# Fitting a minibinder to a SnoaL-like protein

This site on a SnoaL-like domain-containing protein from Streptomyces poses a problem of mixed chemistry. Aromatic and aliphatic side chains lie near a proline-glycine loop, with aspartates, a glutamate and arginines sharing the same surface. A binder has to cover the greasy parts while leaving the charges either paired or in water.

The target sequence: MTPNGFPDLPVRVRTYLDAHTRHDVPTAADCFAPAVVVVDDGRAHRGRDAVRAWLDRTSTEYTYTTTPLTAVPHDDRHWTVTQRLEGDFPGGTVDLAHAFTLDDDGRITELTITPCM

The starting design, a 71-residue minibinder: MRVIVKNRKAALRVLKEMLEKINNGEIDPLDIDLEVYYIDDNGNLRRYAFKRGGSIFLFALRYAIEELESQ

Predicted complex (target, then binder):
């Protein structure tokens, strides 16, 4: 059973989220397909090199805690995972929806991150 | 980047200009930290601090703009 009552997450989605939380950039980057696109609040990062750079740069931002809220399977290859971030930024709390698209090999081909307002 | 302005309206202008520059691609929020100091309507020194980042920077910036507009 997945923690917090979530359904079984695809293995690379779970691996990515765990690695990102602990700032393990190499492990997080390995979850992505070569032609991945990450759209972070409307800003796109295309290909593994750009996504690796994005991971490196976001690992030095605010100090915050992360709490999993929901995980929704839309189909075998499309999942949305929402996490609550709490920290010392203006507003103090933001919920971020992570929309994952997977390929046939289970690698992440698209990740879109959107604040829930 | 540190910005010191006289009052709430000037702070609001700075934050709105930053958001517009990010939206039009002139500034990458992953490359910039921003601090804004101002004196509020009650005479108190106030500060907003925005650390470089993606979604959190933009959320925080939009939050601060809304907060200043509601005053």
């Amino acid at each position: 059973m997945t923690p917090n009552g979530f359904p079984d997450l695809p293995v690379r989605v779970r691996t990515y989220l765990d690695a990102h939380t602990r700032h393990d950039v190499p492990t997080a980057a390995d979850c992505f397909a070569p032609a991945v696109v990450v759209v972070d609040d409307g800003r796109a990062h295309r290909g593994r090199d750009a996504v690796r750079a994005w991971l490196d740069r976001t690992s030095t931002e605010y100090t915050y805690t992360t709490t999993p809220l929901t995980a929704v399977p839309h189909d075998d290859r499309h999942w949305t995972v929402t996490q609550r971030l709490e920290g010392d930024f203006p507003g103090g709390t933001v919920d971020l929806a992570h929309a994952f698209t997977l390929d046939d090999d289970g690698r992440i081909t698209e990740l879109t991150i959107t604040p829930c307002m | 980047m540190r910005v010191i302005v006289k009052n709430r309206k000037a702070a609001l202008r700075v934050l709105k200009e930053m958001l517009e520059k990010i939206n039009n691609g002139e500034i990458d929020p992953l490359d910039i930290d921003l601090e804004v100091y101002y004196i509020d309507d009650n005479g108190n020194l106030r500060r907003y601090a925005f650390k470089r980042g993606g979604s959190i920077f933009l959320f925080a910036l939009r939050y601060a703009i809304e907060e200043l507009e509601s005053q």

Every structure and outcome here is a computational prediction, and none comes from an assay. Each variant is built from the best design so far, the incumbent, and compared with it. Mutations are always in the binder, and target residues are labelled as such.

## The second helix and the neighboring loops

Q: What happens with L30A, G53Y and I56K? In the loops, L30 rests against target R57 and G53 grazes target E61. I56, in the second helix, nestles among target Y62, Y64, L85 and F89.

A: The calculation strongly disfavors this variant and finds no reliable placement for it. Putting a charged lysine into a hydrophobic cluster is a likely cause, although the other mutations may contribute.

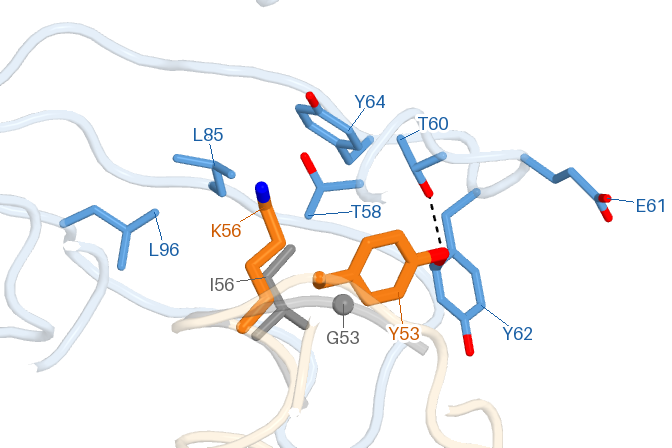
I56K and G53Y near target E61, Y62, Y64 and L85, with old side chains in gray, new ones in orange and target residues in blue. These views use one predicted model apiece and draw its polar contacts as dashes; a bond that most other predictions lack is treated as absent in the text.

Q: How do L30E, K51A and R62E fare? L30 contacts target R57, loop residue K51 lies against target Y62 and hydrogen-bonds to it through the backbone, and helical R62 forms a salt bridge with target D41.

A: They come out far behind in the prediction, with the binding geometry uncertain. A glutamate at position 62 would plausibly repel target D41, but its effect cannot be separated from the others.

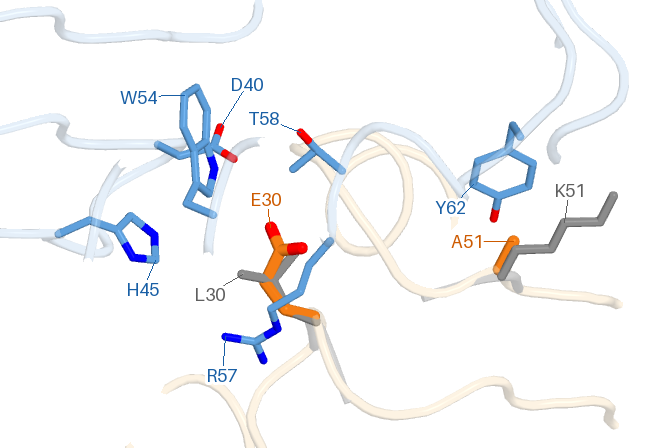
K51A and L30E, with the variant laid onto the earlier design's pose, near target W54, R57, T58 and Y62.

Q: What about D31N with Y63E? Loop residue D31 pairs with target R57, while Y63, in the second helix, covers target P90 and G91.

A: The pair is predicted to be harmful, and no dependable complex emerges. It removes both a charge partner and an aromatic surface, and either loss could matter.

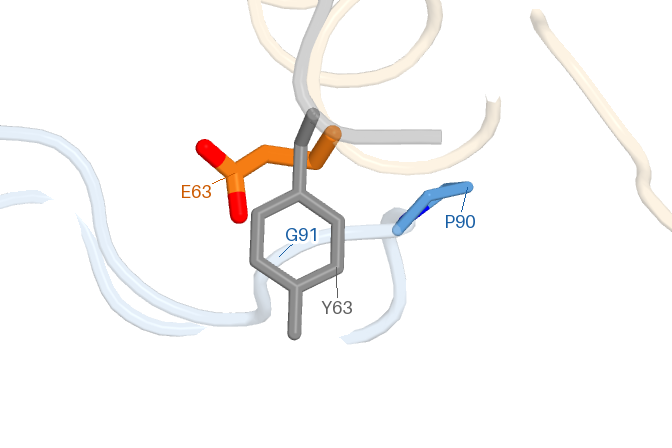
Y63E beside target P90 and G91.

Q: What does G54D do? This glycine in the second helix makes a backbone hydrogen bond to target E61.

A: It is favored by the calculation and joins the incumbent. D54 contacts target D40 and R43, and A60 gains contact with target F89, while K51's hydrogen bond and I56's contact with target Y62 drop away. The positive charge of target R43 probably offsets the cost of placing one aspartate beside another.

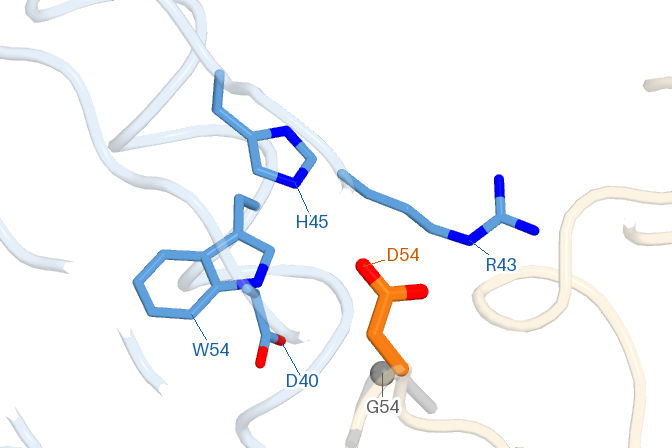
G54D among target D40, R43, H45 and W54.

Q: Where do K51N, R52N and S55K lead? K51 now leans on target T63, and its loop neighbor R52 brushes target R57. Helical S55 hydrogen-bonds to target D40 and touches target L96.

A: The variant falls far behind in the prediction and cannot be placed with confidence. Lysine might seem a natural partner for target D40, but it may be too long to use serine's position. The two loop mutations are also suspects.

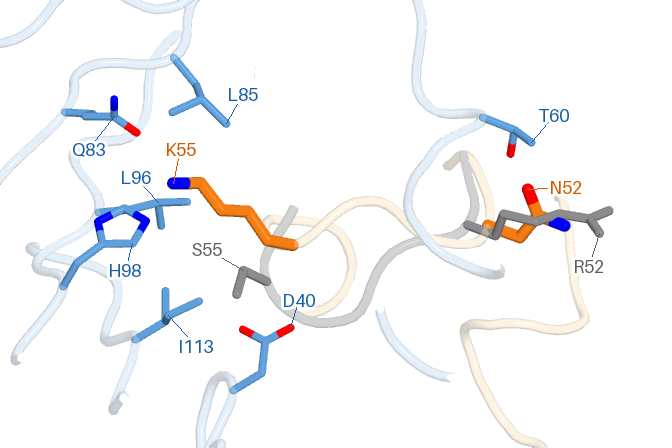
S55K and R52N, with the variant laid onto the earlier design's pose, near target D40, T60, L85 and L96.

Q: What follows from D31L and A49L? D31 makes its salt bridge with target R57, and A49, on the third strand, only skims target F89 and P90.

A: The calculation disfavors them. L31 touches target R57 without pairing its charge, and D28 also loses its salt bridge to that arginine. L49 remains peripheral. Other contacts shift in both directions, but the lost charge pairing is a reasonable explanation.

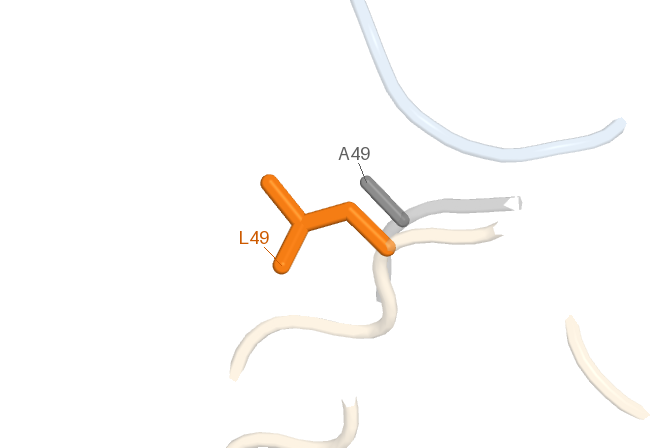
A49L, with no target residue close enough to be drawn.

Q: How does S55K behave alongside L30F? The original serine bonds to target D40 and touches target L96, and the leucine meets target R57.

A: This combination is predicted to be very harmful. F30 still meets target R57 and K55 still reaches target L96, but the hydrogen bond to target D40 disappears, as do D54's contacts with target D40 and R43. This suggests that lysine disturbs a closely fitted polar patch, though no variant tests it alone.

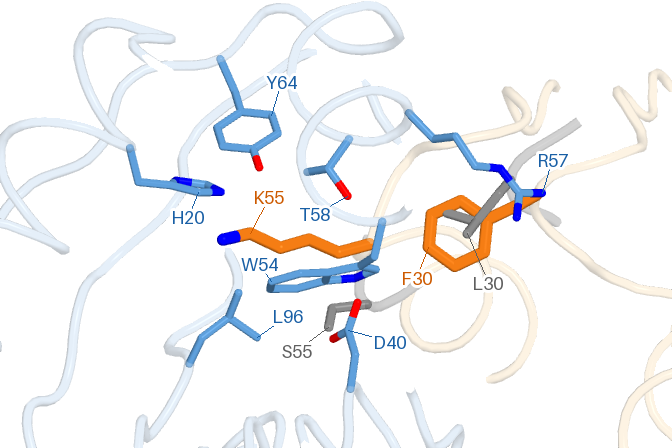
S55K and L30F with target D40, W54, R57 and L96.

## Helix contacts with target D41 and R43

Q: What is the effect of R62Y alone, replacing the arginine that pairs with target D41?

A: It comes out behind in the prediction. The tyrosine finds no lasting contact, and although F59 gains contacts with target G91 and M117, these apparently do not repay the lost salt bridge.

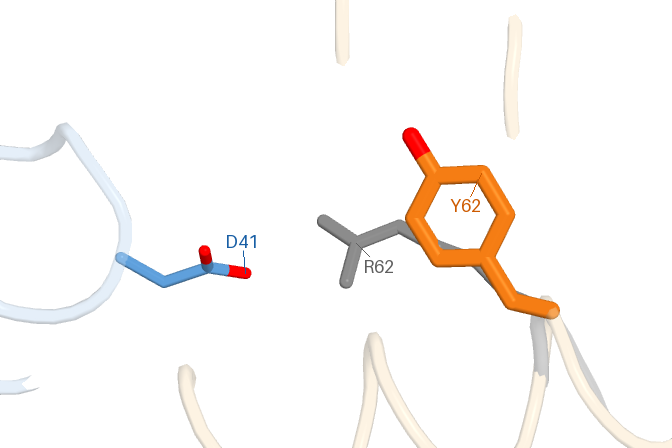
R62Y beside target D41.

Q: And I22S, in the first helix, where the isoleucine only just reaches target R43 in the incumbent?

A: The mutation is disfavored by the calculation. S22 makes a backbone hydrogen bond to target R43, while A60 loses touch with target F89. The contacts do not clearly explain the result.

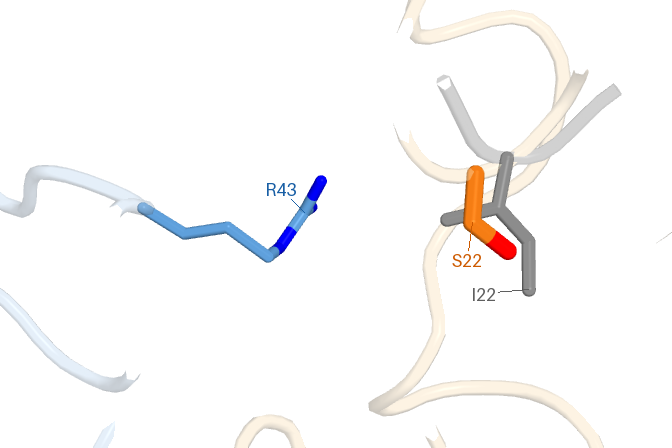
I22S beside target R43.

## Around the target's proline loop

Q: What happens when Y63H changes the ring that covers target P90 and G91?

A: Histidine is predicted to be harmful. It touches the same residues, and K51 gains contacts, but A60 leaves target F89 and D33 approaches the like-charged target E61. A smaller, more polar ring may cover the loop less effectively.

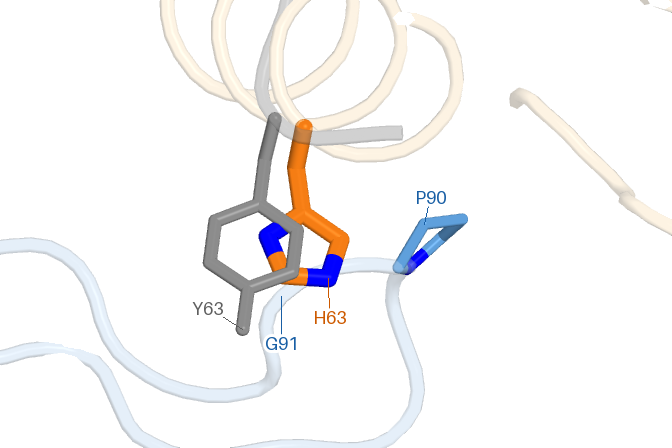
Y63H beside target P90 and G91.

Q: How do L34F, A60S and E66R compare with the incumbent? A60, in the second helix, sits against target F89 and P90. Neither L34, on the second strand, nor helical E66 has a consistent target contact.

A: They come out far ahead in the prediction, and all three are carried forward. S60 stays against target P90 and hydrogen-bonds to its backbone. K51 gains contact with target E61 and regains its bond to target Y62, although S55 leaves target L96 and D33 nears target E61.

The serine hydroxyl is an appealing explanation, since it satisfies a backbone carbonyl with little added bulk. F34 and R66 make no stable target contact, but they could act through the binder's fold, so the credit belongs to the set.

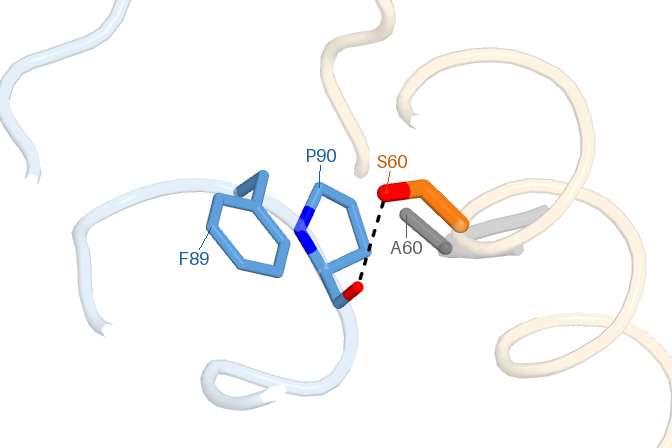
A60S beside target F89 and P90.

Q: What comes of G53S, S55N and S60F? G53 lightly touches target T58, while S55 and S60 hydrogen-bond to target D40 and the backbone of target P90, respectively.

A: The variant is heavily disfavored by the calculation, with no trustworthy docked arrangement. Every mutation adds bulk close to the target, so crowding is a plausible reason.

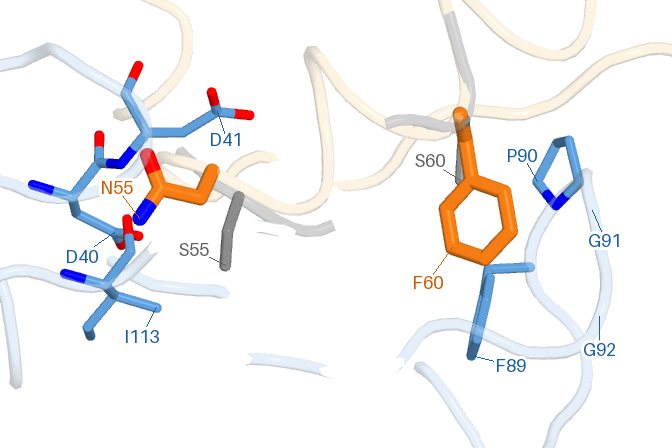
S55N and S60F, with the variant laid onto the earlier design's pose, near target D40, F89, P90 and G91.

Q: What does A49V do at a strand position that has only glancing contact with target Y62 and P90?

A: It lands far behind in the prediction. V49 hardly reaches target P90, and R52 loses both its packing and its backbone-to-backbone hydrogen bond with target S59. The branched side chain may displace the following loop. A preference for a small residue here would also fit the earlier variant containing A49L.

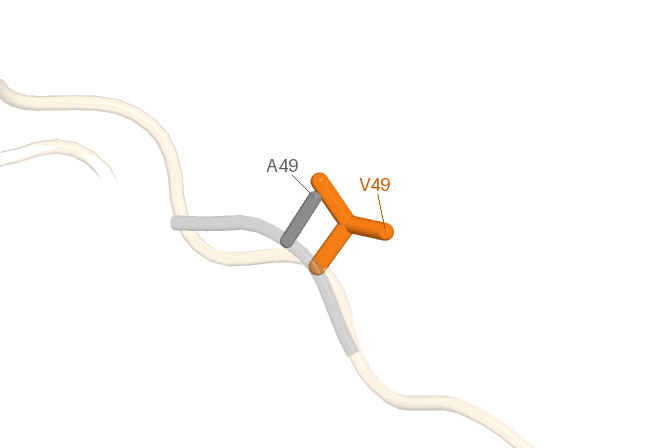
A49V, with no target residue near enough to be drawn.

Q: What about A10E with Y63W? A10, in the first helix, has no regular target contact, and Y63 lies over target P90 and G91.

A: The pair is predicted to be helpful, and this variant becomes the incumbent. W63 covers the same loop residues, while E10 gains no steady partner. Tryptophan's broad ring probably suits the proline and the exposed glycine backbone, consistent with the histidine result, but a contribution from E10 cannot be excluded.

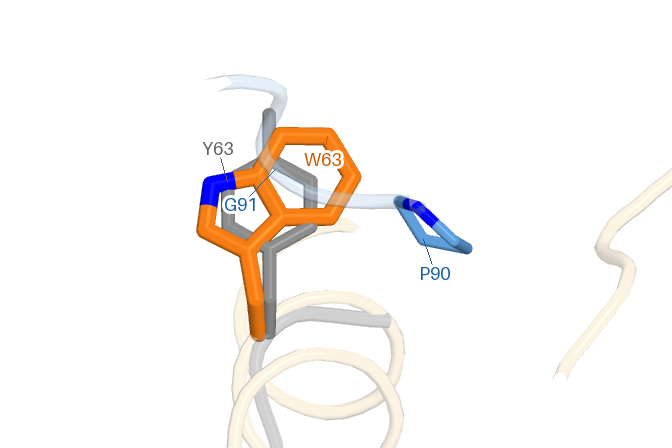
Y63W beside target P90 and G91.

Q: How do Y48W and W63L fare together? Y48, on the third strand, contacts target P90, and W63 spans target P90 and G91.

A: The calculation disfavors them by a wide margin. W48 retains its contact with target P90, but L63 touches only target G91. Losing an aromatic face over the proline is a likely cost, and extra bulk at position 48 may add to it.

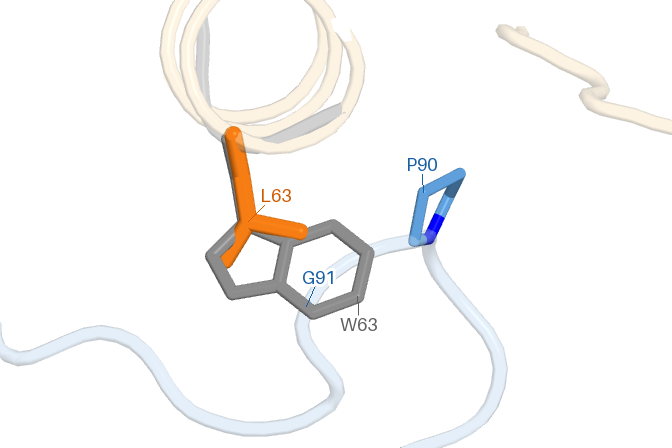
W63L beside target P90 and G91.

Q: What does F50Y do, adding a hydroxyl to another third-strand ring that rests on target P90?

A: It is predicted to be highly harmful, leaving no convincing bound structure. The hydroxyl may lack room or a hydrogen-bonding partner, though there are no reliable contacts to confirm this.

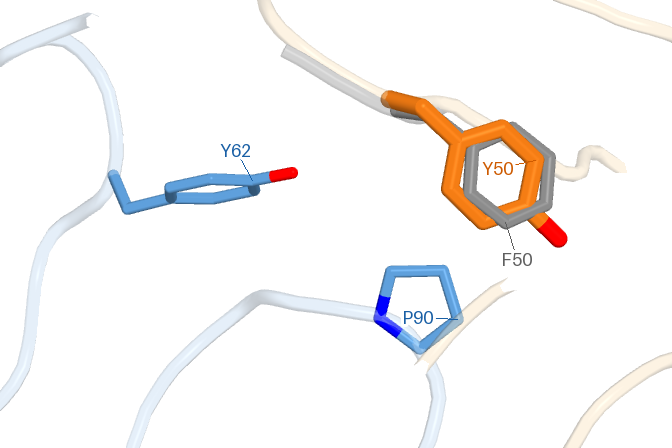
F50Y, with the variant laid onto the earlier design's pose, near target Y62 and P90.

## The whole interface

The best design carries A10E, L34F, G54D, A60S, Y63W and E66R, and comes out far ahead of the start in the prediction, with a confidently modelled interface.

Its sequence: MRVIVKNRKEALRVLKEMLEKINNGEIDPLDIDFEVYYIDDNGNLRRYAFKRGDSIFLFSLRWAIRELESQ

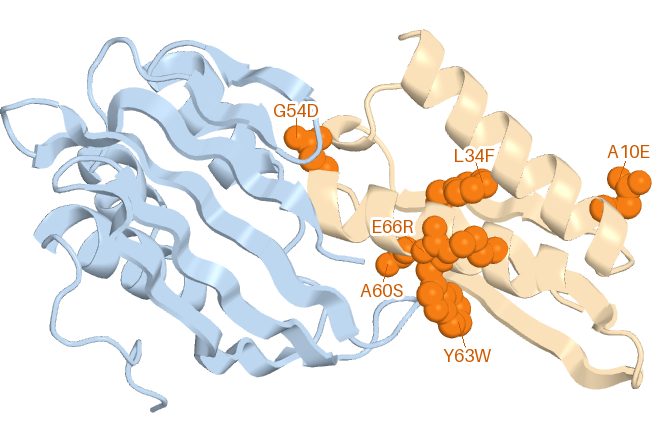
The final complex, with the target in pale blue, the binder in pale orange and side chains that differ from the start as orange spheres.

The predictions favor a binder whose second helix supplies a hydrophobic center. I56 sits among target Y62, Y64, L85 and F89, and F59, which no variant changes, meets target F89, G91, T93 and V94. Aromatic residues Y48, F50 and W63 gather around target P90. Small hydroxyl side chains suit the close polar contacts, with S55 bonding to target D40 and S60 to the backbone of target P90.

Around that center, the favored design pairs charges. D54 forms a salt bridge with target R43 and hydrogen-bonds to target H45 and W54. D28 pairs with target R43 and R57, D31 with target R57, K51 with target E61, and R62 with target D41. L30 adds nonpolar contact with target W54, R57 and T58, and the backbone of R52 bonds to that of target S59.

Single mutations argue for keeping I22, alanine at 49, phenylalanine at 50 and arginine at 62, and against histidine at 63. Less directly, the combined variants suggest avoiding a charge at 56, larger side chains at 55 and 60, loss of the acid at 31, and a nonaromatic residue at 63.